Client: My target is a bacterial [ribosomal protein bS18]-alanine N-acetyltransferase: MAEKPPARIRKFVVGDINKILEIEEQAFPKTPYTKETFLNYANRLPDTFIIVESGKDIIGYIIFDMSGHVHSTAVKTGYRKKGFGKKLFKHALMCVEKKLWLEVRSKNRAAIEFYKRMGMKIISTIPGYYGNDDALILVLNHKK

The starting nanobody, numbered sequentially rather than by an antibody scheme, is: EVQLVESGGGLVQAGGSLRLSCVASGITIDDTPYAWYRQPPGNERDWVATIIKDRLVYADSVKGRFTVSRDNAKNTLYLQMNSLEPEDTATYYCWDVLNEIWGQGTLVTVSS

In silico complex, binder last:
Amino acid sequence: MAEKPPARIRKFVVGDINKILEIEEQAFPKTPYTKETFLNYANRLPDTFIIVESGKDIIGYIIFDMSGHVHSTAVKTGYRKKGFGKKLFKHALMCVEKKLWLEVRSKNRAAIEFYKRMGMKIISTIPGYYGNDDALILVLNHKK
Amino acid sequence: EVQLVESGGGLVQAGGSLRLSCVASGITIDDTPYAWYRQPPGNERDWVATIIKDRLVYADSVKGRFTVSRDNAKNTLYLQMNSLEPEDTATYYCWDVLNEIWGQGTLVTVSS
Repeated sequence: MAEKPPARIRKFVVGDINKILEIEEQAFPKTPYTKETFLNYANRLPDTFIIVESGKDIIGYIIFDMSGHVHSTAVKTGYRKKGFGKKLFKHALMCVEKKLWLEVRSKNRAAIEFYKRMGMKIISTIPGYYGNDDALILVLNHKK
Repeated sequence: EVQLVESGGGLVQAGGSLRLSCVASGITIDDTPYAWYRQPPGNERDWVATIIKDRLVYADSVKGRFTVSRDNAKNTLYLQMNSLEPEDTATYYCWDVLNEIWGQGTLVTVSS
């Protein structure tokens, strides 16, 4: 039976950029963030741009801020439902005082399903937020 | 205890202006989502506007006439209402989306 390296959480470093772009292109093929966008986040949010890796493989990332706003997150397609997303969200929740929150297109069923698996709840809808689509506001609270 | 208290409602003639205030206590108003809703007499509560960070989104019926703003120093959200119409008559509520807390409301009556 092949032994796999344990998952590790760490901050993004510039050398990770090409691997992050590969994940981004797979996750968001129509509207991927650019290299410039990721590097801007790394400059603005160096402590809250977090990756999860296994060995030398970068499996996923989460970008958030100290208000608990999740700006972007993705996990490699082949590694979904294997706990890597939960590790990222658990880490982010431990970094902030209150809760994590995000907005998502109401028609993006795959993303909504992913966030619900992370334990997030839908708490509001903003009509027309995206012009042709509504936004759902989702929240992940600290456990008691 | 987290509370939101609206004020600034009243009677105004059509074409006039009012500024509503929503003062928070027990929390500091920040970049998280806040919204304004209104309930016309005998009707359900309707969404008016939302502020998330620096992004403002308005219902079609109020675009160009209403403006949401935030004053962090006063821990207050504002709804500036211009070019008021009789159809804007309602009780106006602010809503802290993440804490799921409504204010008690302030009545706006627009006469023709």

How does it sit?

Consultant: Every structure and effect on binding here is computed by a structure prediction model, not measured. The binder's T32, P33, I52 and L98 gather around target W101, while its CDR2 and framework W47 cover the target's I126 to Y129 stretch. Binder K53 makes polar contacts with target D65, H69 and H71.

Client: The first round combines D31→G in CDR1 and I52→L in CDR2. D31 grazes target W101; I52 rests against W101, I126 and Y129.

Consultant: The modelled interaction gets stronger, making this the current lead. G31 remains peripheral, and L52 adds target E103 to the old contacts, though binder K53 loses its hydrogen bond to H69. Leucine's branching may fit better, but the substitutions aren't separated.

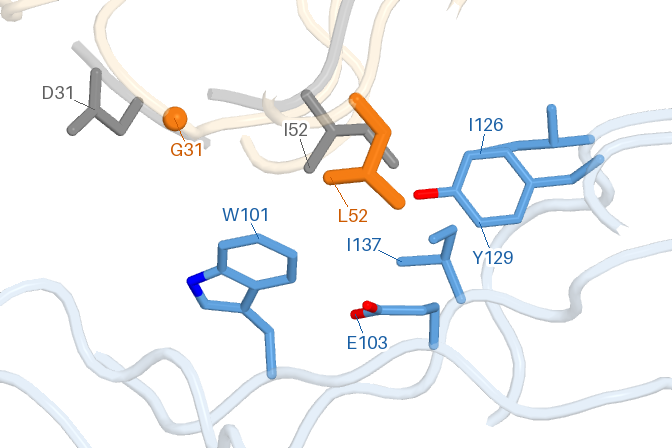
I52→L and D31→G near target W101, E103, I126 and Y129, with old side chains gray, new ones orange and target residues blue. Only one of the repeated predictions is pictured each time, with dashes for its possible hydrogen bonds; the text goes by what most predictions agree on, which may be fewer bonds.

Client: Next is L56→T, at a CDR2 position with no lasting target contact.

Consultant: It scores above the current lead and replaces it. T56 makes no lasting contact either, but binder N99 gains a hydrogen bond to target K99. Any benefit is probably indirect.

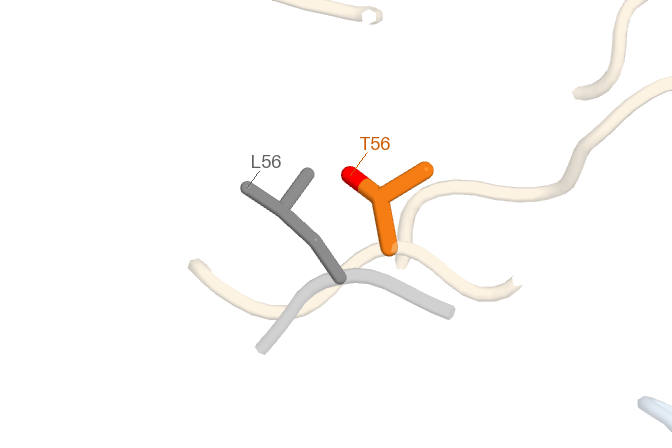
L56→T, with no target residue near enough to draw.

Client: What about P33→T, R55→I and L98→D? P33 and CDR3's L98 touch target W101, and L98's backbone hydrogen-bonds to target K99. R55 lies against target Y129, hydrogen-bonding to its backbone.

Consultant: This is far less likely to bind, by the model, which finds no reliable placement. Polar groups beside W101 may be costly, though no single substitution can be blamed.

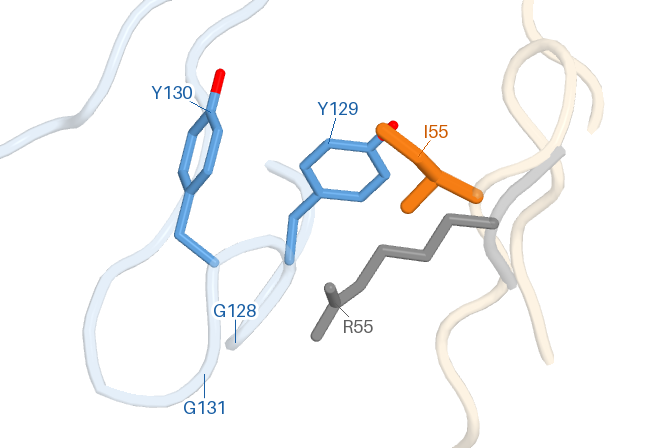
R55→I, overlaid on the earlier pose, near target G128, Y129 and Y130.

Client: And P33→A alone, replacing the proline against target W101?

Consultant: The modelled interface deteriorates sharply. A33 loses W101 and only brushes target I126. Proline's ring probably supplies both a nonpolar face for the tryptophan and rigidity for CDR1.

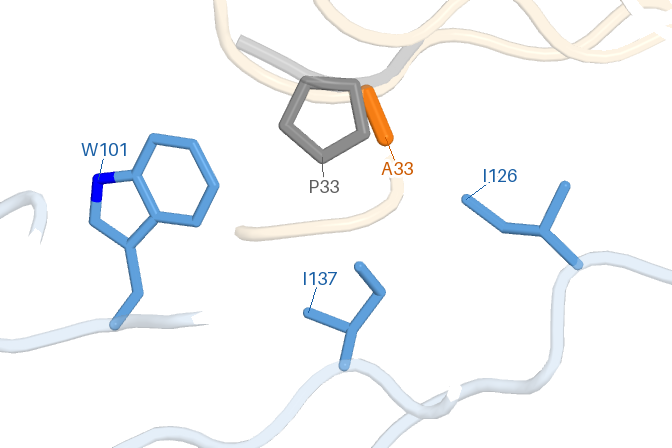
P33→A beside target W101, I126 and I137.

Client: Now L52→Q with L98→F. L52 touches target W101, E103, I126 and Y129, with a backbone hydrogen bond to Y129; L98 contacts target W101 and K99.

Consultant: The pair scores far below the current lead, without a convincing docked arrangement. Glutamine may be too polar, phenylalanine too bulky, or both.

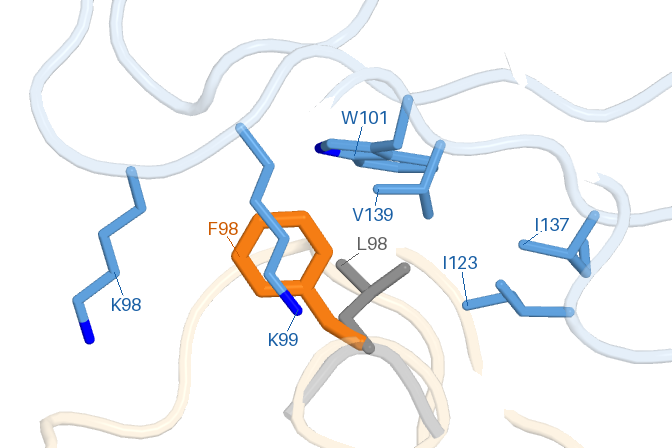
L98→F near target K99, W101, I123, I137 and V139.

Client: Suppose L52→R is the only change, between target W101, E103, I126 and Y129?

Consultant: The modelled interaction gets much weaker. R52 forms a salt bridge with target E103 and a hydrogen bond to H69, but loses I126 and the backbone bond to Y129. Binder K53 also loses its own salt bridge with E103. The new polar contacts apparently cannot replace leucine's fit.

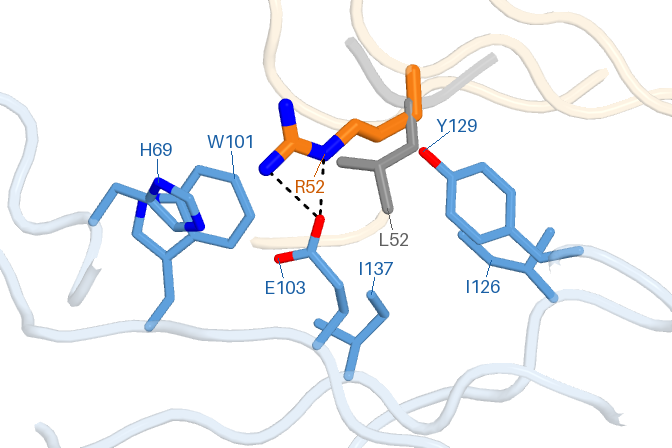
L52→R among target H69, W101, E103, I126 and Y129.

Client: Then V57→T and L98→A? CDR2's V57 leans on target Y129, and L98 on W101.

Consultant: The modelled interface deteriorates badly. T57 only skims the target's I126 to Y129 loop. A98 retains W101 and the backbone bond, but binder N99 loses its bond to target K99. Reduced nonpolar surface at either position could be responsible.

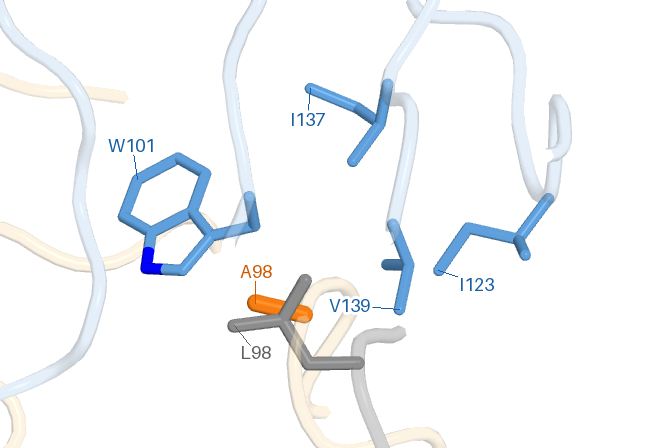
L98→A near target W101, I123, I137 and V139.

Client: How about L98→W alone, at that contact with target W101 and K99?

Consultant: By the model, it is much less likely to bind, and no dependable pose emerges. Tryptophan probably outgrows the space beside W101.

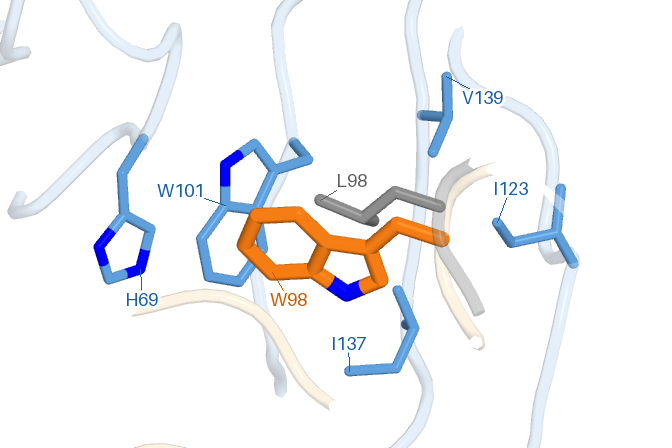
L98→W, overlaid on the earlier pose, near target W101, I123, I137 and V139.

Client: This round pairs R55→L with L98→F. R55 holds target Y129; L98 meets W101 and bonds to target K99.

Consultant: It scores well below the current lead. L55 keeps Y129 contact without the hydrogen bond. F98 touches W101 and K99, but both binder 98 and N99 lose their bonds to K99. The ring may displace CDR3, though L55 could contribute too.

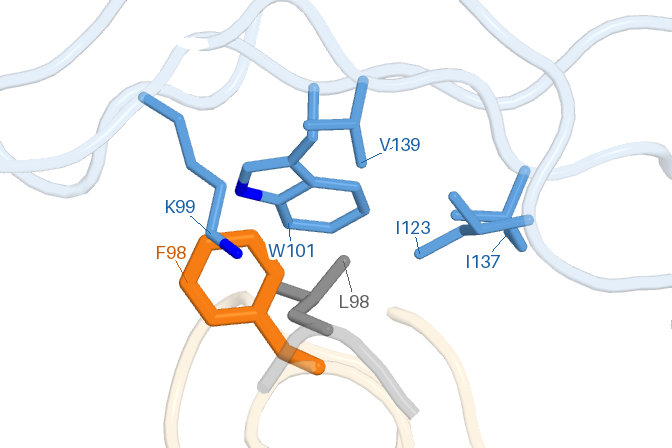
L98→F beside target K99, W101 and I123.

Client: What does V57→G do, removing the side chain against target Y129?

Consultant: The modelled interaction becomes far weaker. G57 hardly reaches target I126, P127 or Y129, and binder N99's bond to target K99 disappears. Valine may support CDR2's shape as well as provide contact.

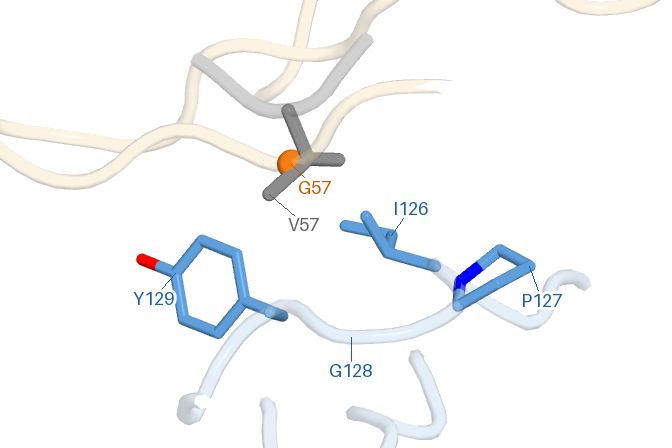
V57→G beside target I126, P127, G128 and Y129.

Client: Consider T32→G, K53→F and R55→I. T32 touches target W101, K53 forms a salt bridge with E103, and R55 contacts and hydrogen-bonds to Y129.

Consultant: The modelled interface improves, and this becomes the current lead. F53 lies against target H69 and W101, I55 keeps Y129 contact, and G32 only grazes W101. Binder P33 gains target I137, while V57 loses Y129 and binder N99 loses target K99. Nonpolar packing plausibly outweighs the lost polar bonds, but the credit belongs to the set.

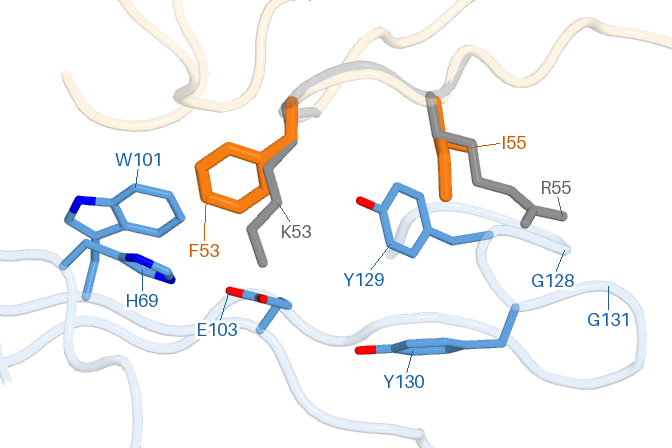
K53→F and R55→I near target H69, W101, E103 and Y129.

Client: From there, L52→R, F53→V and L98→W? All three touch target W101; L52 also reaches E103, I126 and Y129, F53 reaches H69, and L98 bonds to target K99.

Consultant: The variant scores far below the current lead and has no trustworthy pose. R52 and W98 each do poorly alone, so this says little about valine.

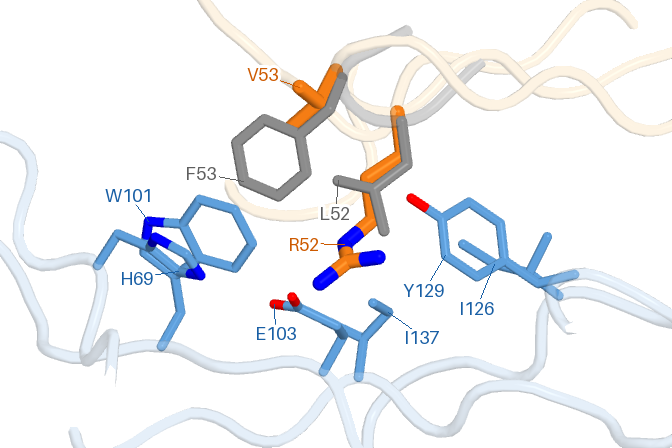
L52→R and F53→V, overlaid on the earlier pose, near target H69, W101, E103 and Y129.

Client: And I55→F with N99→D? I55 rests on target Y129, while CDR3's N99 just brushes target K98.

Consultant: The modelled interaction gets weaker. F55 spreads across target I126, G128 and Y129, and D99 forms a salt bridge with target K99. However, binder L52 loses E103 and I126, and W47 loses P127. The additions seem to pull central contacts out of place.

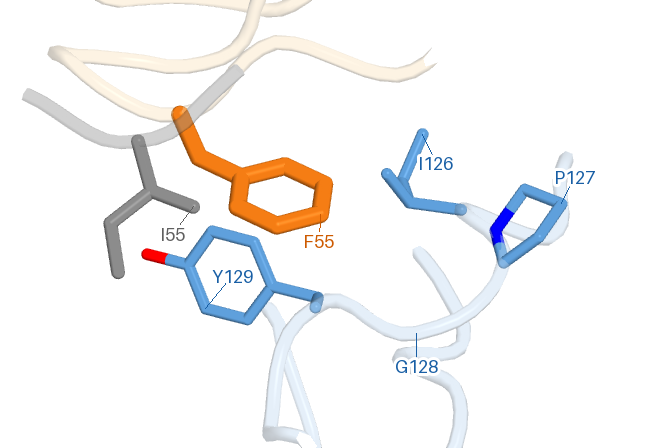
I55→F against target I126, G128 and Y129.

Client: What of F53→Y and L98→I? F53 covers target H69 and W101; L98 meets W101 and bonds to target K99.

Consultant: That is less likely to bind, by the model. Y53 hydrogen-bonds to H69 and touches E103 but leaves W101. I98 keeps leucine's contacts, and binder E100 gains a salt bridge with target K99. Losing the ring contact with W101 may matter, though isoleucine's shape could too.

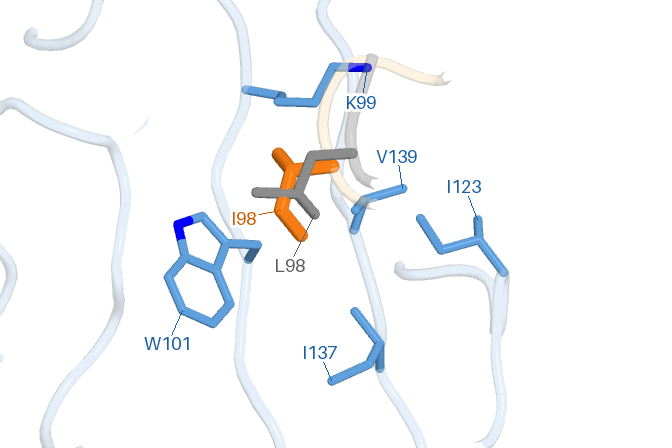
L98→I beside target K99, W101 and I123.

Client: And I27→E, in CDR1, where isoleucine grazes target K98?

Consultant: It scores about level with the current lead, which stays. E27 contacts K98 and forms a salt bridge with it, but water may compete away the benefit at this edge.

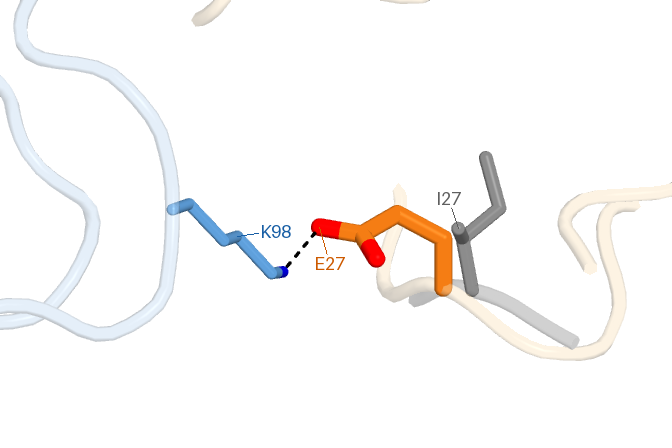
I27→E beside target K98.

Client: Which design comes out best?

Consultant: The one carrying D31→G, T32→G, I52→L, K53→F, R55→I and L56→T. It scores far above the start, with a confidently predicted interface: EVQLVESGGGLVQAGGSLRLSCVASGITIDGGPYAWYRQPPGNERDWVATILFDITVYADSVKGRFTVSRDNAKNTLYLQMNSLEPEDTATYYCWDVLNEIWGQGTLVTVSS

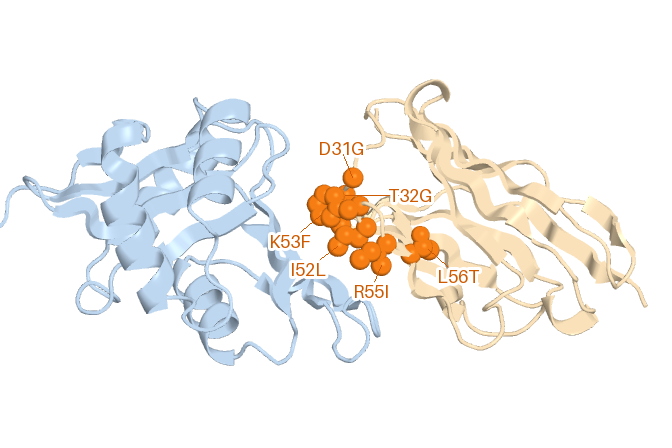
The final complex, with the target pale blue, the binder pale orange and side chains differing from the start as orange spheres.

Client: So what does this target want?

Consultant: The predictions favor closely fitted nonpolar side chains around target W101: binder proline at 33, leucine at 52 and 98, and phenylalanine at 53, which also covers H69. Binder W47, T50 and I55 meet target P127, I126 and Y129 respectively, while the backbones of L52 and L98 hydrogen-bond to target Y129 and K99. Valine is worth keeping at binder 57.

They argue against trimming binder 33 or 57, placing a long, charged side chain at 52, or putting a bulky ring at 98. Added salt bridges bring no predicted gain in these variants, so preserving the packing comes first.